The target was an Asp23/Gls24 family envelope stress response protein from Candidatus Bipolaricaulota.

Target sequence: MARDEELIGESPEEGQISISRDVIATIAGLAAVDVAGVAPPRGGTMPRGEAVRRLVEVELSEGRVRLALKVGVLYGHAVQEVAQALQTRVKAEVEKMTALPVDEVNVEVVRVVFPEEGRRKGRSS

Starting antibody Fv, numbered sequentially along each chain: VH: QITLKESGPTLVKPTQTLTLTCTFSGFSLSEEGGFVSWIRQPPGKALEWLALILPNDSTFNNPSLKSRLTVTKDTSKNQVVLTMTNMDPVDTATYYCARNDPPEFSDYWGQGTLVTVSS VL: DIQMTQSPSSLSTSVGDRVTITCRASQGVDDELAWYQQKPGKAPKLLIYEASNLYSGVASRFSGSGSGTDFTFTISSLQPEDVATYFCQQGYGLPWTFGQGTKLEIK

Folding the sequences together gives this model.
């Protein structure tokens, strides 16, 4: 099957390194699920392991990365703070692990998760 | 008895900023907290959800309108305010505010205010 | 965006008849589905929330059922005051979205 990769080597003397979109998505997804206040974009539990790739769309062009995340947010967390933490953490981890520049991390909040204890009354549990 | 009333201009020129105010009666935003939505309905068309403001003042905006929307709450006046920038004739609609209970669904609606965007 | 498709678009029937309107979501929404009634020139009125829960003060001839992607709204015996447009709304994924509406008339 055709590889979903892009060459990142700069000169013949240095050789070539190839990094797949799946590897980038896995790195980004693992970083995203660790951010406080992030919830699954669909019902059920947070994806784990390689399944975290489902949270991430990767655009890799000319050795540069653009990421789009689809996440839910738990009621009670500041959405803007969660989104900024996602952008900061995901960019940092992808750049560290791949050495590819990340031009943007777009965060789309697709759900707000209202736990039963917090619905309407704001009850303590 | 809970009531909501939208107020603001009914005629706006293209590119202008719309500011609508929703005033609550029979319900205290400061004491009871509330989930408040803004919804619009273009003439003869489906309802379109615009935004939600939560009891903790966090907001969620419809991404199709991007950064054009700002929703704020003034609990001392028992009001929620919608600001929508760069108005266009396609934004002509009846605008409603609503209280949501449960948080996802609107159980009390204002009467609506028709906003026409025209030169 | 989660698309909400109602069927039929319009319906004309007799007082006393059973009315059924359906709503289909383009992806699963669990039970996070509401039904609203809207009369001309008026704001919508919440009838059913969370697919099957009758809102307080709403007549018992109204009911809802379904989960996931397929939802049904029923009026057990149509009354003259039920002439209106009916909308479903999903509350599962942002942006929350409404169906296009079903216009109900009496013959």
């Amino acid at each position: 099957m055709a590889r979903d990769e892009e060459l990142i080597g700069e000169s013949p003397e240095e050789g070539q390194i190839s990094i797949s979109r799946d590897v980038i998505a896995t790195i980004a997804g693992l970083a995203a699920v660790d951010v406080a206040g992030v919830a699954p974009p669909r019902g059920g539990t947070m994806p784990r392991g390689e399944a975290v790739r489902r949270l991430v769309e990767v655009e890799l062009s000319e050795g540069r990365v653009r990421l789009a995340l689809k996440v839910g947010v738990l009621y009670g967390h500041a959405v803007q703070e969660v989104a900024q933490a996602l952008q900061t953490r995901v960019k940092a981890e992808v750049e560290k692990m791949t050495a590819l520049p990340v031009d943007e991390v777009n965060v789309e909040v697709v759900r707000v998760v209202f736990p039963e204890e917090g619905r309407r009354k704001g009850r303590s549990s | 008895q809970i009531t909501l009333k939208e107020s603001g201009p009914t005629l706006v020129k293209p590119t202008q900023t719309l500011t609508l105010t929703c005033t609550f009666s029979g319900f205290s935003l400061s004491e009871e907290g509330g989930f408040v939505s803004w919804i619009r309905q273009p003439p003869g068309k489906a309802l379109e959800w615009l935004a939600l403001i939560l009891p903790n003042d966090s907001t969620f905006n419809n991404p199709s309108l991007k950064s054009r929307l700002t929703v704020t709450k003034d609990t001392s006046k028992n009001q929620v305010v919608l600001t929508m920038t760069n108005m266009d004739p396609v934004d002509t609609a009846t605008y409603y505010c609503a209280r949501n209970d449960p948080p996802e669904f609107s159980d009390y609606w204002g009467q609506g205010t028709l906003v026409t965007v025209s030169s | 965006d989660i698309q909400m498709t109602q069927s039929p678009s319009s319906l004309s029937t007799s007082v006393g008849d059973r009315v059924t309107i359906t709503c289909r979501a383009s992806q699963g929404v669990d039970d996070e589905l509401a039904w609203y009634q809207q009369k001309p020139g008026k704001a919508p009125k919440l009838l059913i929330y969370e697919a099957s829960n009758l809102y307080s003060g709403v007549a018992s001839r109204f009911s809802g059922s379904g989960s996931g992607t397929d939802f049904t709204f029923t009026i057990s015996s149509l009354q003259p005051e039920d002439v209106a447009t009916y909308f479903c709304q999903q509350g599962y994924g942002l942006p929350w979205t409404f169906g296009q509406g079903t216009k109900l008339e009496i013959k």

All structures and outcomes described here were predicted by computation, and none was measured.

## Mutant 1

Heavy-chain F60W + P102R and light-chain Y92L altered CDR-H2, CDR-H3 and CDR-L3. The parent, at this point the starting design, could not be placed reliably on the target, so the old residues had no known partners.

The mutant ranked lower and was dropped. Its placement was also uncertain, leaving the loss unexplained.

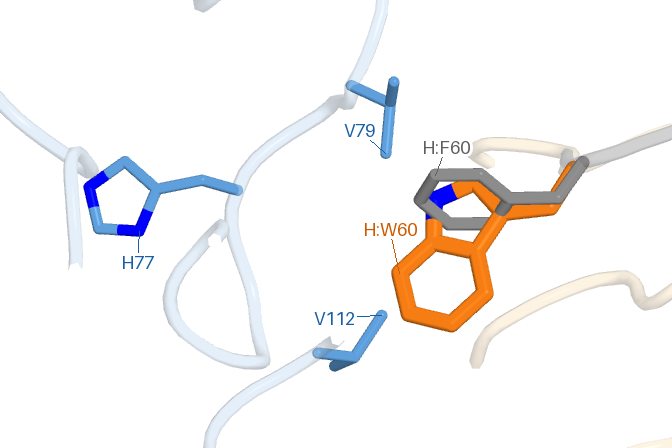
Heavy-chain F60W near target H77, V79 and V112, with the parent laid onto the mutant's pose, the old side chain gray, the new one orange and target residues blue. Here and below, any dashes link polar atoms that lie close in one sampled model; the text goes by what most predictions agree on, which may be fewer bonds.

## Mutant 2

Heavy-chain P55G + P103N + E104R removed a proline from both CDR-H2 and CDR-H3 and reversed a CDR-H3 charge. The original contacts were unknown.

Predicted binding was reduced, and no dependable pose emerged. Losing two prolines may have loosened the loops, but that effect could not be separated from the charge reversal.

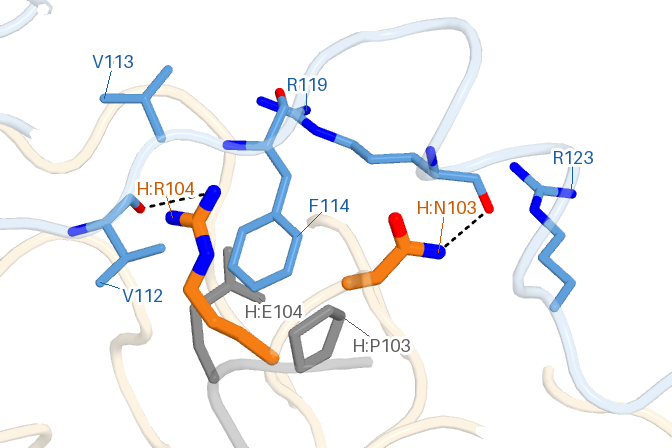
Heavy-chain P103N + E104R with target V112, V113, F114, R119 and R123.

## Mutant 3

Heavy-chain L54W put a large aromatic side chain in place of a CDR-H2 leucine whose partners were undefined.

It came out behind in the prediction. The binding mode remained unresolved, so excess bulk was only a possible explanation.

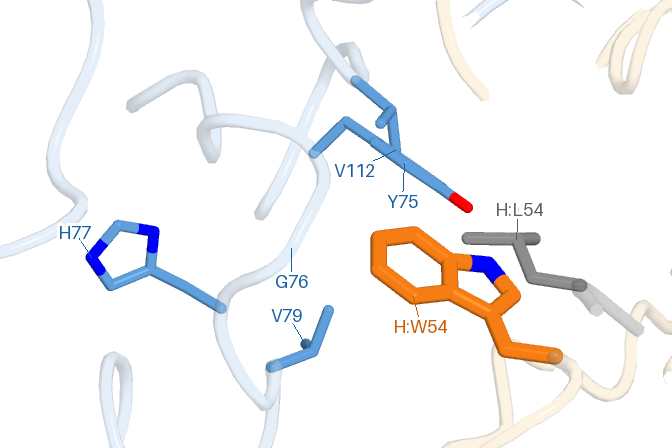
Heavy-chain L54W among target Y75, G76, H77, V79 and V112.

## Mutant 4

Heavy-chain L54M + F60L in CDR-H2 accompanied light-chain G93L in CDR-L3. Again, no contacts could be assigned to the old residues.

This mutant ranked far higher and became the parent. In the now defined complex, heavy-chain M54 lay against target Y75, heavy-chain L60 against target V112, and light-chain L93 against target V110 and R111. Nonpolar side chains without rigid rings plausibly suited this patch of valines, tyrosine and the hydrocarbon stem of an arginine. No single edit could be credited.

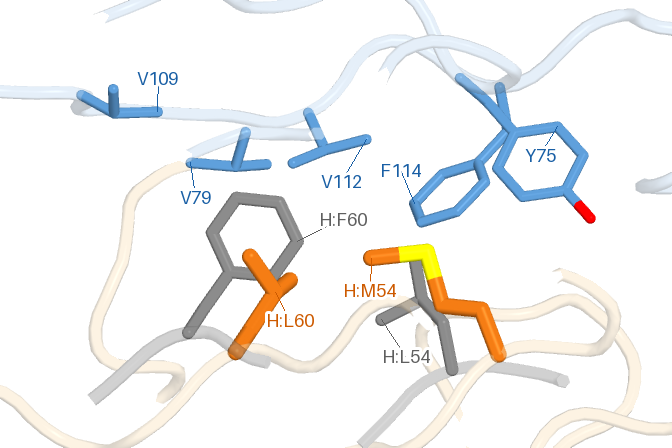
Heavy-chain L54M + F60L with target Y75, V79, V109, V112 and F114.

## Mutant 5

Heavy-chain E31T + E32R + P102G replaced two CDR-H1 glutamates that had no lasting target contact and a CDR-H3 proline that grazed target R119 and K121.

The result was a large predicted loss, and the parent was kept. The antibody no longer had a reliable pose. Added loop flexibility or a more positive charge near the target's basic tail could have been responsible.

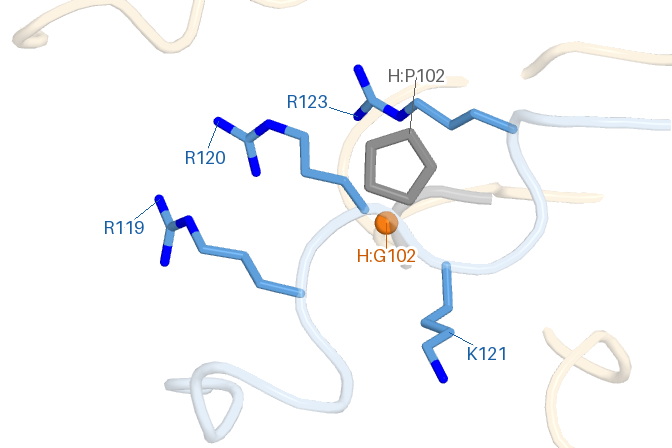
Heavy-chain P102G beside target R119, R120, K121 and R123.

## Mutant 6

Heavy-chain L60I + E104D and light-chain L94D changed three interface residues. Heavy-chain L60 had rested on target V112, while heavy-chain E104 touched target F114 and formed a salt bridge with target R119. Light-chain L94 had packed against target V110 and R111, with a backbone-to-backbone hydrogen bond to the valine.

The combination was predicted to destabilize the complex and was discarded. The isoleucine contact, salt bridge and backbone bond survived, but heavy-chain D104 no longer packed against target F114, nor light-chain D94 against target R111. The short aspartates probably covered less nonpolar surface. New contacts from heavy-chain M54 to target V112 and heavy-chain D101 to target R123 did not compensate.

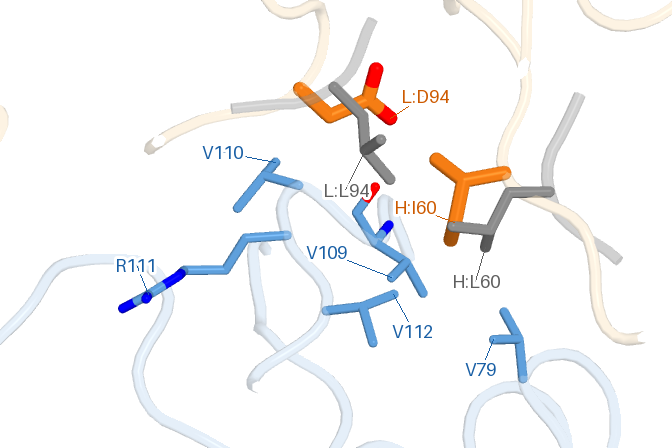
Light-chain L94D and heavy-chain L60I with target V79, V109, V110, R111 and V112.

## Mutant 7

Heavy-chain M54L + S58M came with light-chain L93Q. In the parent, heavy-chain M54 contacted target Y75, heavy-chain S58 brushed target H77, A78 and V79, and light-chain L93 covered target V110 and R111.

The mutant fell far behind in the prediction and could not be positioned with confidence. Changing two packing residues while enlarging a small serine may have spoiled the fit on both chains.

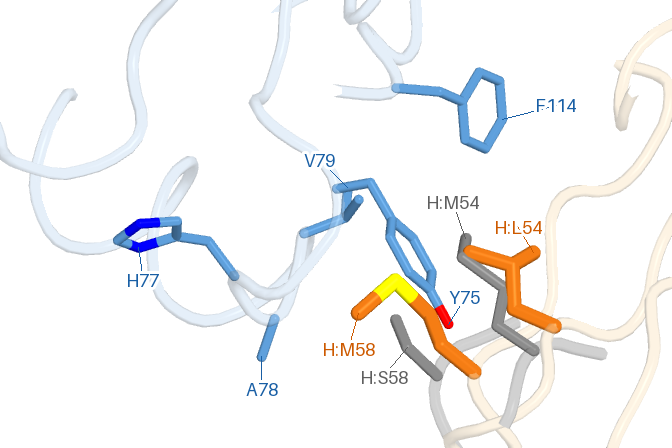
Heavy-chain M54L + S58M with target Y75, H77, A78, V79 and F114.

## Mutant 8

Heavy-chain P102G was made alone, removing the proline that lightly touched target R119 and K121.

It ranked lower, so the proline stayed. Glycine skimmed target F114 and R120, and heavy-chain E104 lost its packing against target F114. Meanwhile, heavy-chain L60 reached target V109, and heavy-chain D101 and light-chain Y49 engaged target R123. A loss despite these additions suggested that proline mattered by shaping CDR-H3, since its ring restricts the backbone whereas glycine frees it.

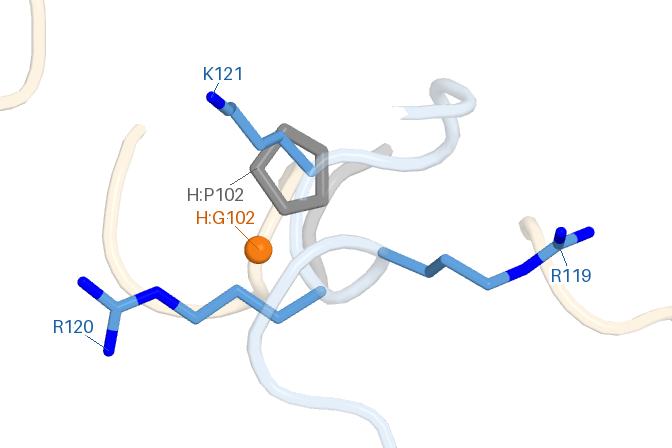
Heavy-chain P102G near target R119, R120 and K121.

## Mutant 9

Heavy-chain E31T + F35L in CDR-H1 joined light-chain E50H in CDR-L2. Heavy-chain E31 had no persistent partner, heavy-chain F35 leaned on target Y75 and F114, and light-chain E50 formed a salt bridge with target R119.

Predicted binding was improved, and all three edits passed into the parent. Heavy-chain T31 remained unengaged, while heavy-chain L35 kept both aromatic partners. Light-chain H50 packed against target R119, which now paired with light-chain D31, and heavy-chain D101 bridged to target R123. Heavy-chain L60 shifted from target V112 to V109, and light-chain L93 let go of target R111. The rearranged charge pairs or the smaller residue between the aromatics may have helped.

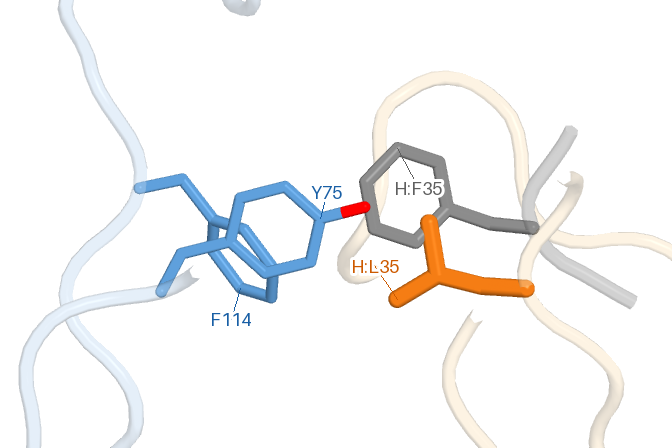
Heavy-chain F35L with target Y75 and F114.

## Mutant 10

Heavy-chain S58I was combined with light-chain H50Y + L94Y. The serine had touched target V79 and hydrogen-bonded to its backbone. The histidine had lain against target R119, and the leucine against target V110 and R111, with its backbone bonded to that valine.

Predicted binding was sharply reduced, and the edits were dropped. No trustworthy pose remained. Isoleucine lacks serine's hydroxyl, and three larger side chains may have crowded the interface.

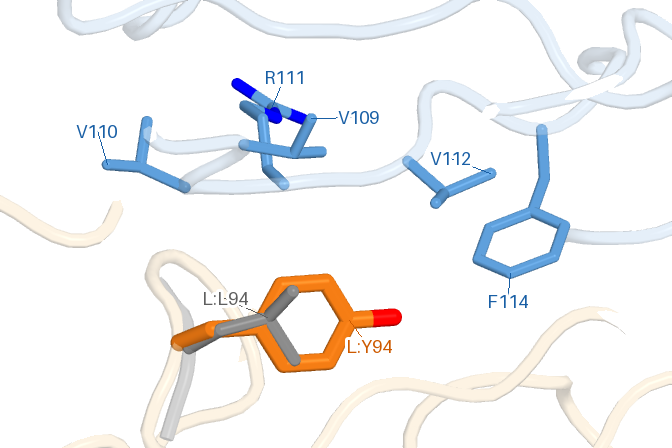
Light-chain L94Y beside target V109, V110, R111, V112 and F114.

## Mutant 11

Heavy-chain L35V shortened the CDR-H1 residue that contacted target Y75 and F114.

This single edit gave a predicted gain and was carried forward. Valine retained only target Y75, but heavy-chain M54 added packing against target V79 and V112, and light-chain L93 regained target R111. The smaller side chain probably let neighboring loops settle closer, so that giving up one contact improved others.

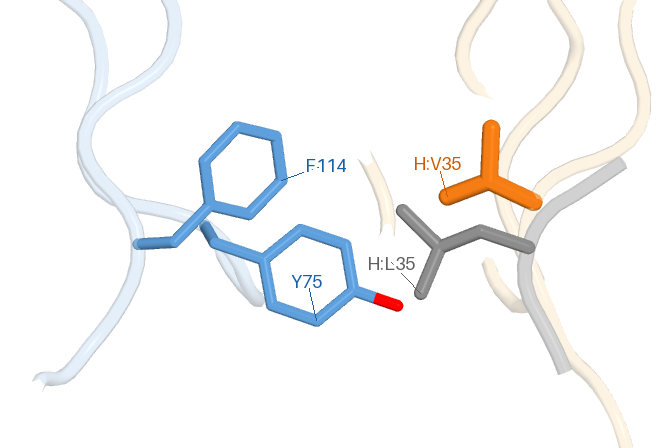
Heavy-chain L35V with target Y75 and F114.

## Mutant 12

Heavy-chain E32R + D101R + P102G reversed two charges and removed a proline. The glutamate had lacked a regular partner, the aspartate had formed a salt bridge with target R123, and the proline had just reached that same arginine.

The mutant ranked far lower than the parent. Heavy-chain R101 found no stable contact, while heavy-chain R32 and G102 only grazed target Y75 and F114, respectively. Heavy-chain M54 lost target V79 and V112, and heavy-chain E104 lost target F114. Breaking the salt bridge likely added to the cost of glycine.

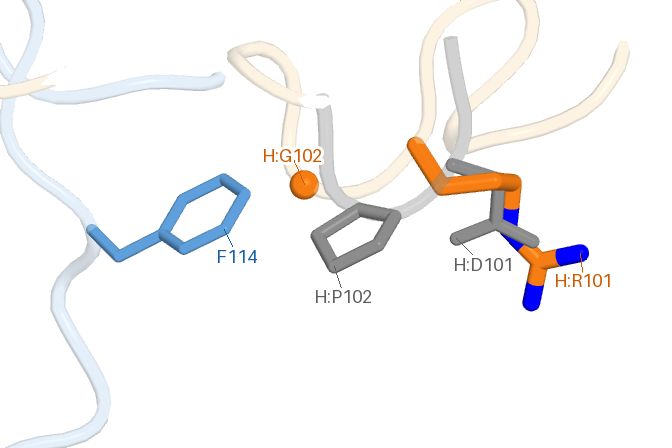
Heavy-chain D101R + P102G near target F114, with the parent laid onto the mutant's pose.

## Mutant 13

Heavy-chain E32R was paired with light-chain D30E + H50E, in CDR-L1 and CDR-L2. Of the old residues, only the histidine had a consistent partner, target R119.

These edits were predicted to destabilize the complex strongly and were not kept. Light-chain E50 did not recover its earlier salt bridge. Heavy-chain R32 brushed target E117, light-chain E30 brushed target G43, and heavy-chain M54 lost target V79. These modest changes did not fully explain so large a loss.

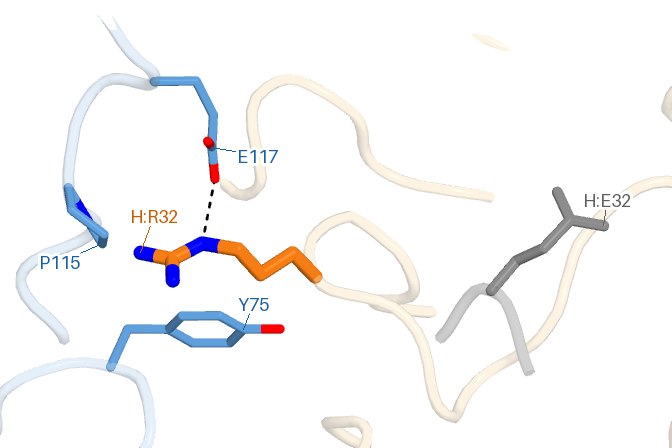
Heavy-chain E32R near target Y75, P115 and E117, with the parent laid onto the mutant's pose.

## Mutant 14

Heavy-chain P102G was made alone in the current parent, where the proline had marginal contact with target R123.

Glycine again came out behind in the prediction. It made only glancing contact with target F114, and packing was lost between heavy-chain M54 and target Y75, light-chain L94 and target R111, and light-chain W96 and target F114. Such scattered losses suggested that a stiff CDR-H3 helped position both chains.

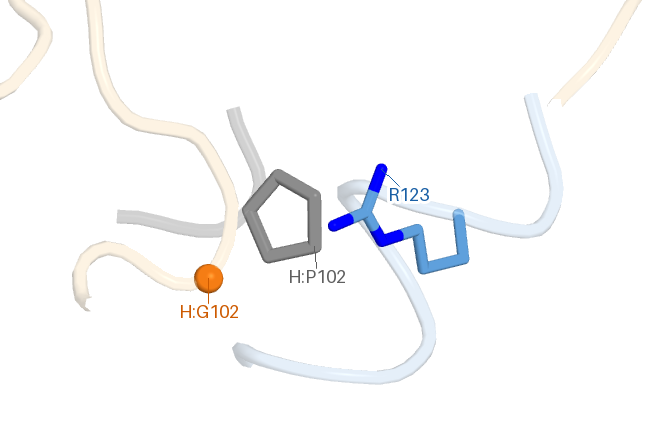
Heavy-chain P102G beside target R123.

## The resulting design

Mutant 11 was the best overall and ranked far higher than the start, although its predicted interface was only moderately certain. It carried heavy-chain E31T + F35V + L54M + F60L and light-chain E50H + G93L.

Final sequence: VH: QITLKESGPTLVKPTQTLTLTCTFSGFSLSTEGGVVSWIRQPPGKALEWLALIMPNDSTLNNPSLKSRLTVTKDTSKNQVVLTMTNMDPVDTATYYCARNDPPEFSDYWGQGTLVTVSS VL: DIQMTQSPSSLSTSVGDRVTITCRASQGVDDELAWYQQKPGKAPKLLIYHASNLYSGVASRFSGSGSGTDFTFTISSLQPEDVATYFCQQGYLLPWTFGQGTKLEIK

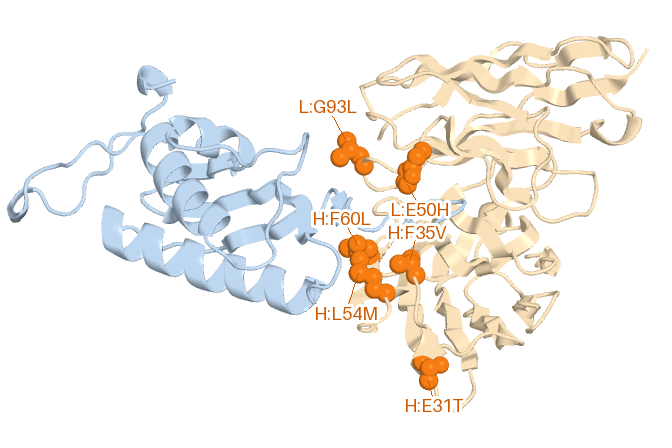
The whole final complex, with the target pale blue, the antibody pale orange and side chains that differ from the start as orange spheres.

## What the target preferred

The predictions favored modestly sized nonpolar side chains against the target's aromatics and valines. Heavy-chain V35, M54 and L60 together covered target Y75, V79, V109 and V112, while light-chain L93 and L94 covered target V110 and R111. Only the valine's advantage over leucine was shown by an isolated gain. Heavy-chain P103 and E104 and light-chain W96 packed around target F114, and light-chain Y92 lay against target R42 and R111.

Around this core, the favored design used small polar residues, heavy-chain N56 and S58, to hydrogen-bond to the target backbone at H77 and V79. It also placed acidic heavy-chain D101 opposite target R123 and light-chain H50 against target R119.

The clearest edits to avoid were heavy-chain P102G and, in the starting background, heavy-chain L54W, each a predicted loss by itself. Combined edits argued less directly against arginine at heavy-chain positions 32, 101 and 104, bulk at heavy-chain position 58, and polar or aromatic replacements for the two CDR-L3 leucines.